# Side-chain swaps in a minibinder against SdhE

The target is the FAD assembly factor SdhE from Alphaproteobacteria.

Target sequence: MQDTPIDIRRRKLNFRAWRRGFREMDLLMGSFADEHLEAYEAKELDEFESLLGVPDWEVYAWLIGQTPVPDNHRGPVLDQLIAFRYAAQGG

Starting binder sequence: HLSKEEVEDILYKKAPELYNLKKNEDEDTAASILKEIDKEDIKDFADDVGIDDPKFKEFILRIWERLQ

Backbone model:
Amino acid sequence: MQDTPIDIRRRKLNFRAWRRGFREMDLLMGSFADEHLEAYEAKELDEFESLLGVPDWEVYAWLIGQTPVPDNHRGPVLDQLIAFRYAAQGG
Amino acid sequence: HLSKEEVEDILYKKAPELYNLKKNEDEDTAASILKEIDKEDIKDFADDVGIDDPKFKEFILRIWERLQ
């Protein structure tokens, strides 16, 4: 039985999250995707896909607080990613 | 005939296995998986995965060439 279009999109984005080419971001983005993408609808998937399109060092700089998050990337998915990173690092 | 969505569904279900076959350099098994897929769709898949992983793209393209 064929998966729905949104399930196909979730699977593609989950695969992409694990293949960043930057080990810390592979683990962070991939693990985040494993836990969260099944619950995301199109709007959250749009935001997540946008984050995958940003250079990994730039996203990482946001996550560690070195640079401020640009307004066009602010949103609930990035907020969840920040919280996920914090929890994964034990505080 | 499979739609583009149906092909994408199949390919991304197989993608983790294909990635492991790349790591093991198992082109025979990868070709067996991909032989049922239209060659244009295999090439499109290679381009998609190449956005994030050029070496995975190279592996898929080697299989694509082999299936020609």

All structures and binding effects described here are computed, not measured.

## Candidate 1: E6L, A15L, D52E

With E6L, A15L and D52E, the binder is predicted to bind far worse than the starting design, which remains the incumbent. Originally, binder E6 rests against target Q2 and A15 against target F15, while D52 forms salt bridges with target R16 and R20 and touches target R19. The candidate cannot be placed reliably on the target, so no single swap takes the blame.

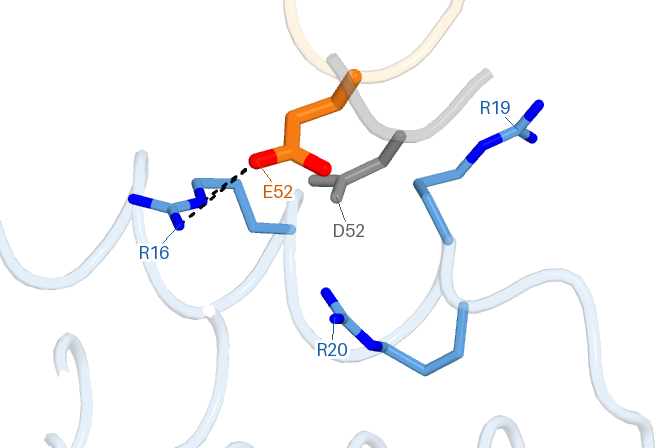
D52E, with the old side chain in gray, the new one in orange, and target R16, R19 and R20 in blue. Here and below, any dashes link polar atoms that lie close in one sampled model; only those that persist from model to model count as bonds in the text.

## Candidate 2: A15I

A15I alone greatly underperforms in silico. The alanine, on binder helix 1, sits against target F15, and with isoleucine no dependable binding mode emerges. A branched side chain probably needs more room than the ring leaves.

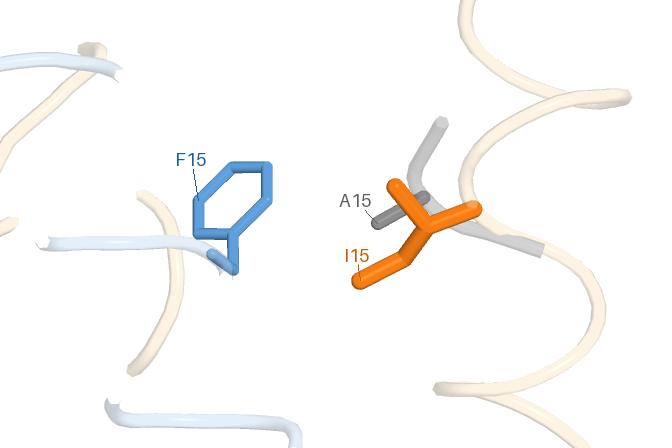
A15I beside target F15.

## Candidate 3: Y19F

Predicted affinity is far lower with Y19F. This helix 1 tyrosine only grazes target R19, yet removing its hydroxyl leaves the binder's placement uncertain. So slight a contact does not explain the loss.

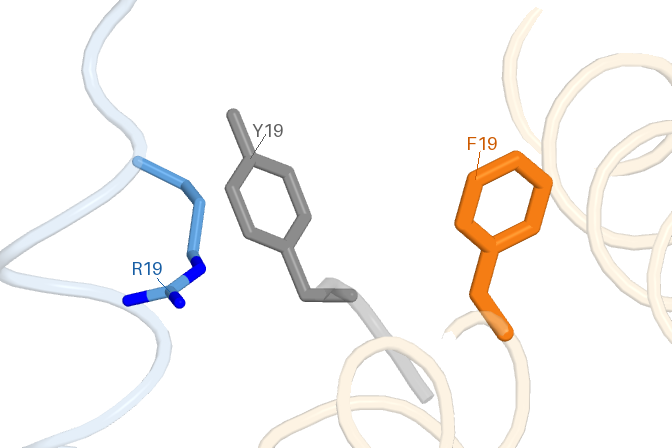
Y19F laid onto the incumbent's pose, near target R19.

## Candidate 4: A15Y

A15Y is predicted to impair binding severely. Where alanine fits against target F15, tyrosine yields no convincing complex. Aromatic bulk fares as poorly as aliphatic bulk, which points to a size limit.

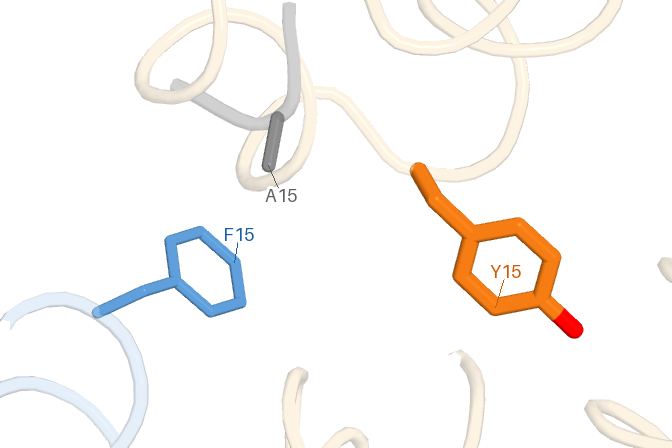
A15Y superimposed on the incumbent's pose, with target F15.

## Candidate 5: E5L

E5L outperforms the starting design in silico and gives a new incumbent. Near the beginning of helix 1, the glutamate touches target P5, whereas leucine reaches target I8 as well. Both are nonpolar, so a hydrocarbon side chain plausibly covers them better than a charged one.

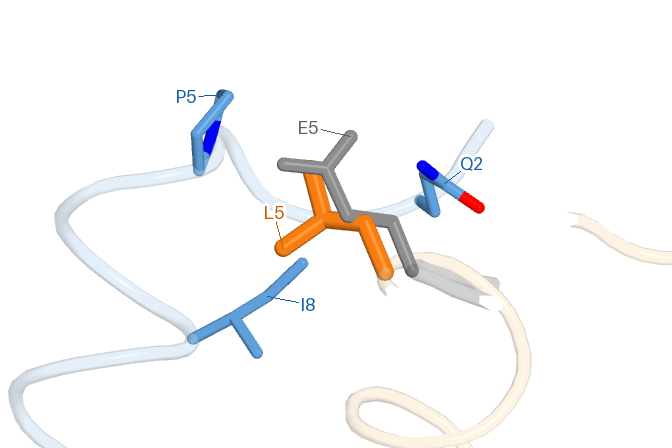
E5L with target Q2, P5 and I8.

## Candidate 6: L5Y, E6S, V49F

Together, L5Y, E6S and V49F lower predicted affinity sharply and are dropped. In the incumbent, L5 covers target P5 and I8, E6 brushes target Q2, and V49 on helix 3 just reaches target F15. Either new ring might crowd the interface, but there is no trustworthy structure to check this against.

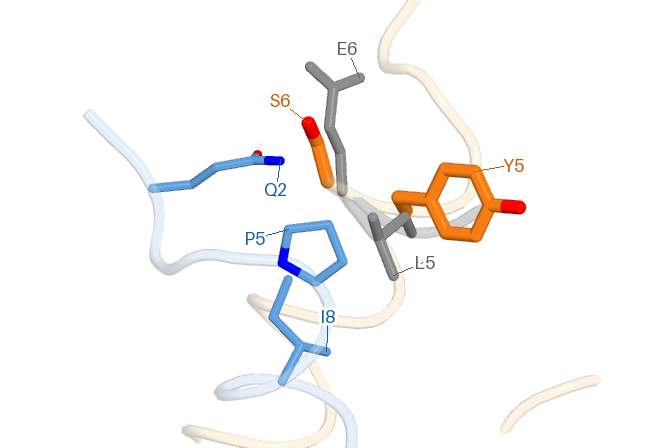
L5Y and E6S laid onto the incumbent's pose, with target Q2, P5 and I8.

## Candidate 7: D9S, K22Q, D53Y

The candidate carrying D9S, K22Q and D53Y is predicted to bind better, and all three swaps are kept. On helix 1, D9 pairs with target R11 but lies close to the like charge of target D3. Serine hydrogen-bonds to both and stays against target I8.

In a binder loop, D53 hardly reaches target R19, whereas tyrosine lies against target F15, R16 and R19 and hydrogen-bonds to the backbone of that last arginine. Binder position 22 makes no lasting contact before or after. Elsewhere, binder Y19 gains contact with target F15 as Y12 loses it, and the salt bridges from K13 to target D3 and from D52 to target R20 disappear. Relief of repulsion and the new aromatic packing are both plausible causes, but cannot be separated.

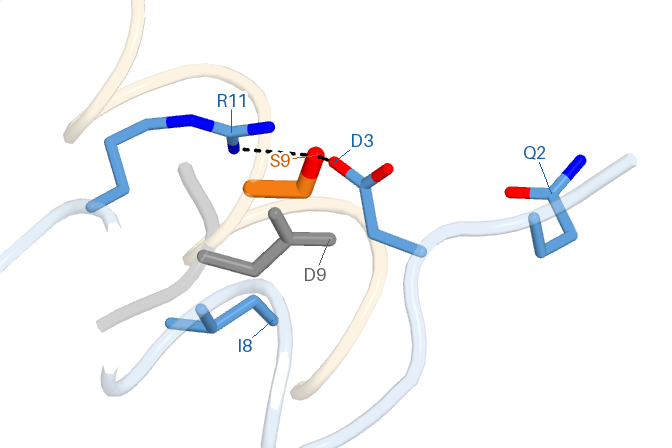
D9S among target Q2, D3, I8 and R11.

## Candidate 8: E6R, Y53F

Pairing E6R with Y53F underperforms the new incumbent by a wide margin in silico. Phenylalanine lacks the hydroxyl that Y53 can offer the backbone of target R19, and arginine reverses the charge beside target Q2. Either could matter, as the modelled complex is too uncertain to interpret.

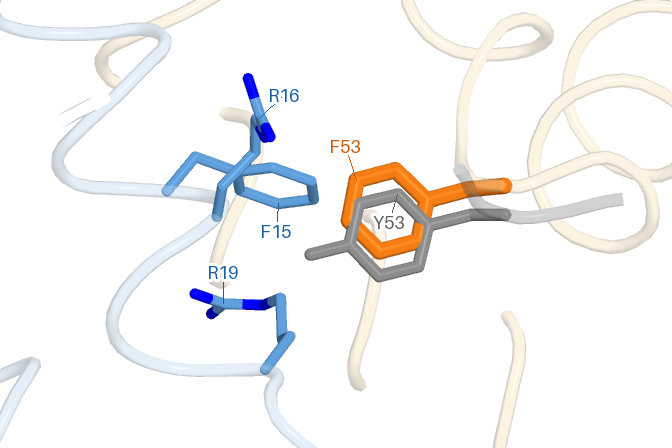
Y53F with target F15, R16 and R19.

## Candidate 9: E6S, D52G

E6S and D52G are predicted to weaken binding greatly. Serine gives up the contact with target Q2, and glycine the salt bridge to target R16. Binder Y53 also leaves that arginine, although V49 gains contact with target F15. The missing charge pair is a likely contributor, and glycine may also loosen helix 3, but neither swap is tested alone.

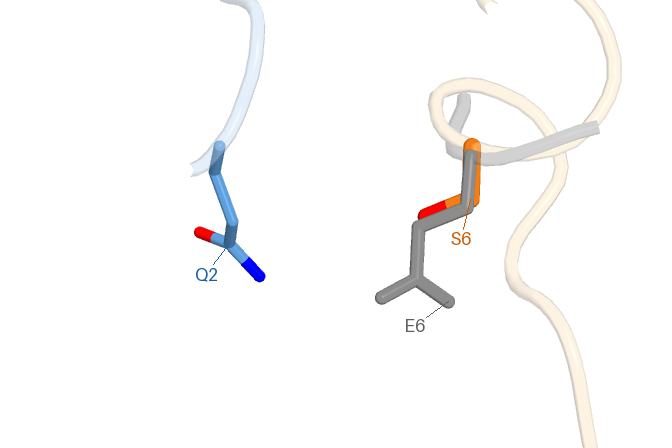
E6S near target Q2.

## Candidate 10: P16A

With P16A, the design is predicted to bind much worse. The proline ring in helix 1 meets target F15, and the alanine version finds no well-defined position on the target. Proline may supply a close fit, a particular local backbone shape, or both.

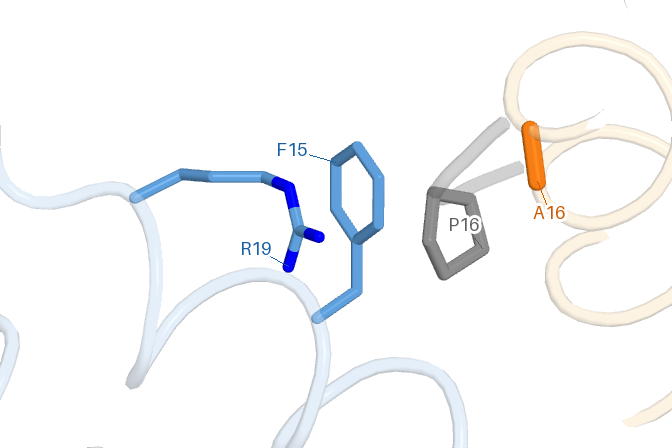
P16A overlaid on the incumbent's pose, with target F15 and R19.

## Candidate 11: I51K

I51K leaves predicted affinity about the same and is not adopted. Neither side chain at this helix 3 position holds a contact with the target. Binder K13 gains a salt bridge to target D3 while S9 loses a hydrogen bond to target R11, changes that may be minor or may cancel.

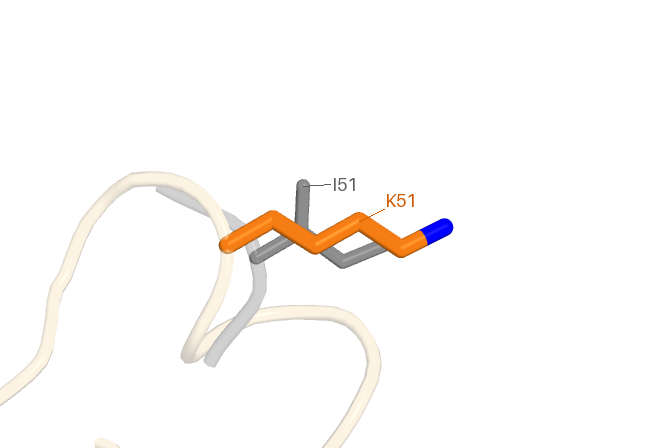
I51K, with no target residue close enough to draw.

## Candidate 12: Y12W

Y12W is predicted to improve binding and joins the incumbent. Tyrosine, in helix 1, lies along target R11 and K12, and tryptophan keeps those contacts while extending to target F15. The broader ring seems to cover this stretch of target helix well enough to outweigh the loss of hydrogen bonding between binder S9 and target R11.

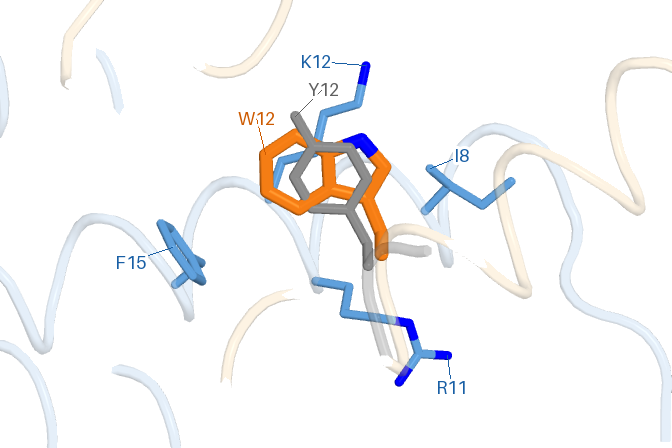
Y12W with target I8, R11, K12 and F15.

## Candidate 13: L5I, S9L, Y53F

Predicted affinity is lower with L5I, S9L and Y53F, so the incumbent stands. Binder L5 touches target T4, P5 and I8, but isoleucine retains only the threonine. Leucine at binder position 9 meets target T4 and I8 while forfeiting the hydrogen bond to target D3. F53 preserves the tyrosine's packing without its bond to the target R19 backbone. Any of these losses could contribute.

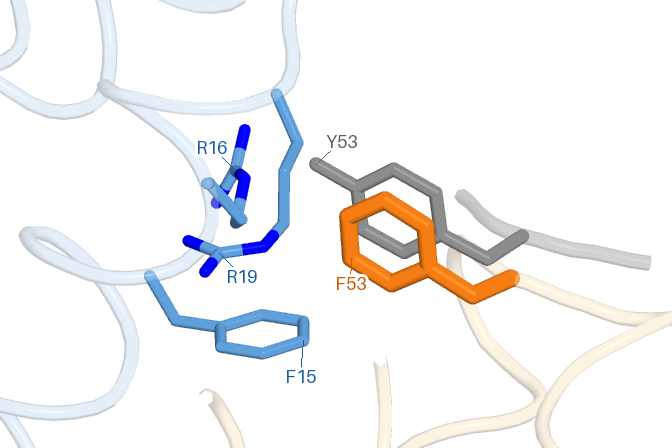
Y53F alongside target F15, R16 and R19.

## Candidate 14: K39L, D48E

K39L with D48E outperforms the incumbent in silico, and both helix 3 swaps carry forward. Binder D48 already forms a salt bridge with target K12; glutamate, one methylene longer, keeps it and also packs against the lysine. That reach is a reasonable explanation, although position 39, which engages the target in neither form, could act through the binder's fold.

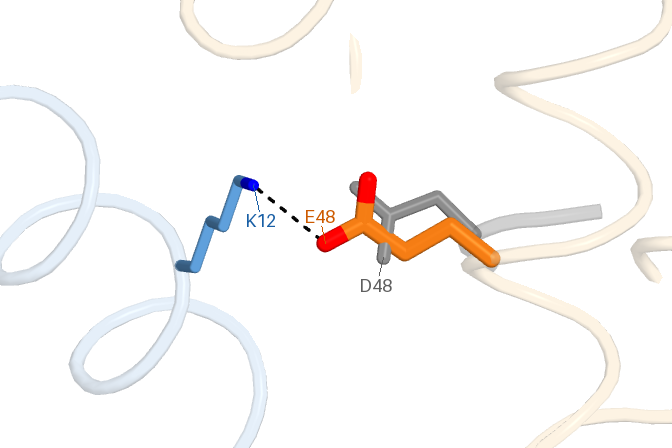
D48E next to target K12.

## Candidate 15: P16Y

P16Y brings a large drop in predicted affinity. The tyrosine leans on target R19 in place of the proline's partner, target F15. Since alanine also does badly here, proline's particular shape appears to matter more than size alone.

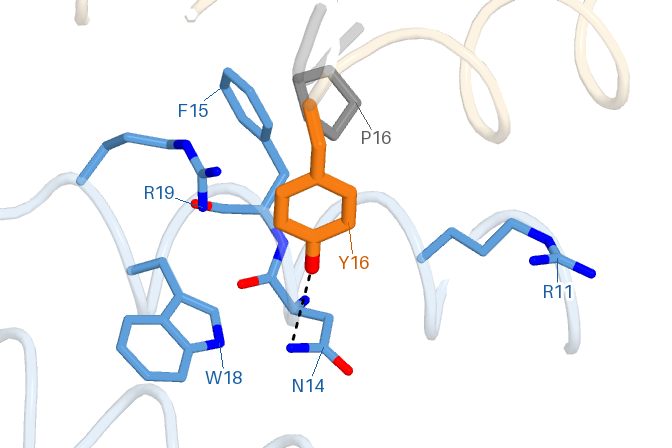
P16Y with target R11, N14, F15, W18 and R19.

## Candidate 16: L5K, A15M

Combining L5K and A15M is predicted to impair binding heavily. No reliable complex remains to compare with the incumbent, where L5 covers target P5 and I8 and A15 meets target F15. Lysine would bring charge back to a nonpolar patch, and methionine would enlarge a position that seems to need a small residue.

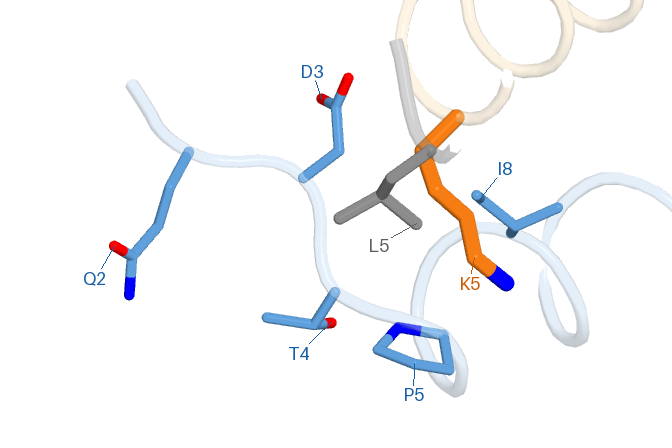
L5K with target Q2, D3, T4, P5 and I8.

## Candidate 17: D52S, Y53M

The D52S and Y53M candidate is predicted to bind far worse. Serine loses the salt bridge to target R16. Methionine still touches target F15 and R16, but neither packs against target R19 nor bonds to its backbone. The acid and the aromatic ring probably suit this arginine-rich region, though their separate shares are unknown.

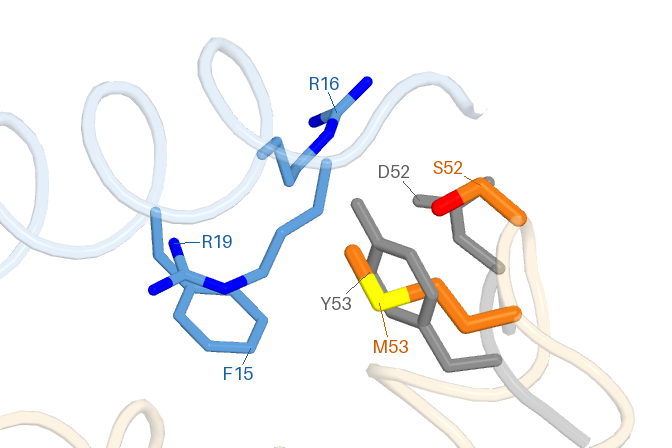
Y53M and D52S with target F15, R16 and R19.

## Candidate 18: E36S

E36S performs about as well as the incumbent in silico and is not kept. This binder loop position has no persistent target contact as glutamate or serine, consistent with the lack of effect.

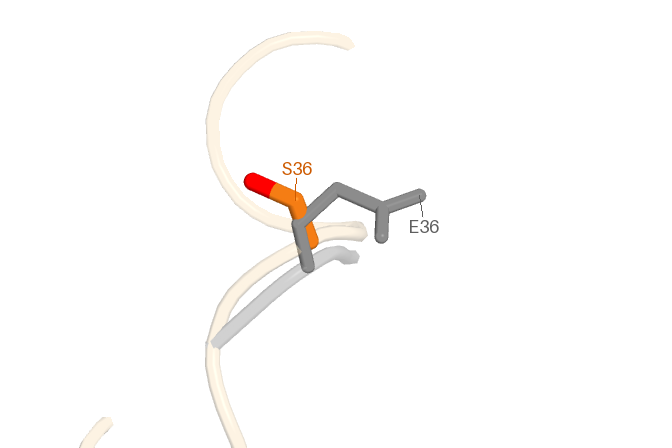
E36S, with no target residue near enough to show.

## The resulting design

Candidate 14 is the best overall and is predicted to bind far better than the starting design, with a confidently modelled interface. It carries E5L, D9S, Y12W, K22Q, K39L, D48E and D53Y.

Final binder sequence: HLSKLEVESILWKKAPELYNLQKNEDEDTAASILKEIDLEDIKDFADEVGIDYPKFKEFILRIWERLQ

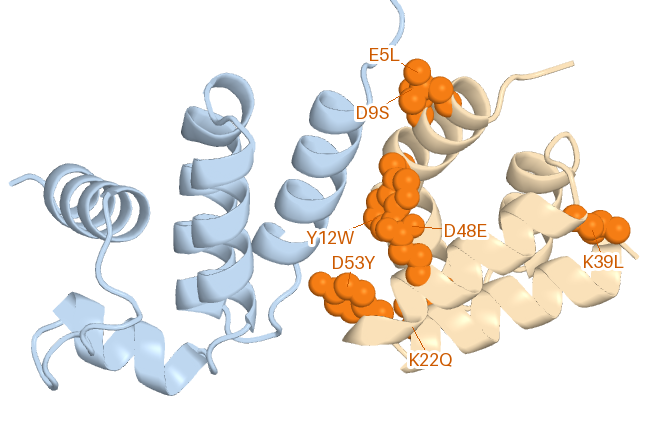
The whole final complex, with the target in pale blue, the binder in pale orange, and side chains that differ from the start as orange spheres.

## What SdhE wants from a binder

The predictions favor a close fit around target F15, provided by binder W12, A15, P16, Y19, Y53 and F56. Within that group, they prefer a broad aromatic ring at 12, a small alanine at 15, proline at 16 and tyrosine at 19. Tyrosine also appears to suit 53, where it combines packing with a hydrogen bond to the target R19 backbone, though it is only ever changed alongside other positions. Binder F56 is untested.

Around this core, the models favor leucine at binder position 5 against target P5 and I8. Evidence from combined swaps supports a small, neutral hydrogen-bonding residue at 9 beside target D3, glutamate at 48 for target K12, and aspartate at 52 for target R16. Binder E8, never varied, also pairs with target K12.

The clearest predicted penalties come from enlarging binder A15, replacing P16 or removing the hydroxyl of Y19. Candidates that alter D52 or Y53 also consistently underperform in silico, while the lone swaps at positions without target contact, 36 and 51, make little difference.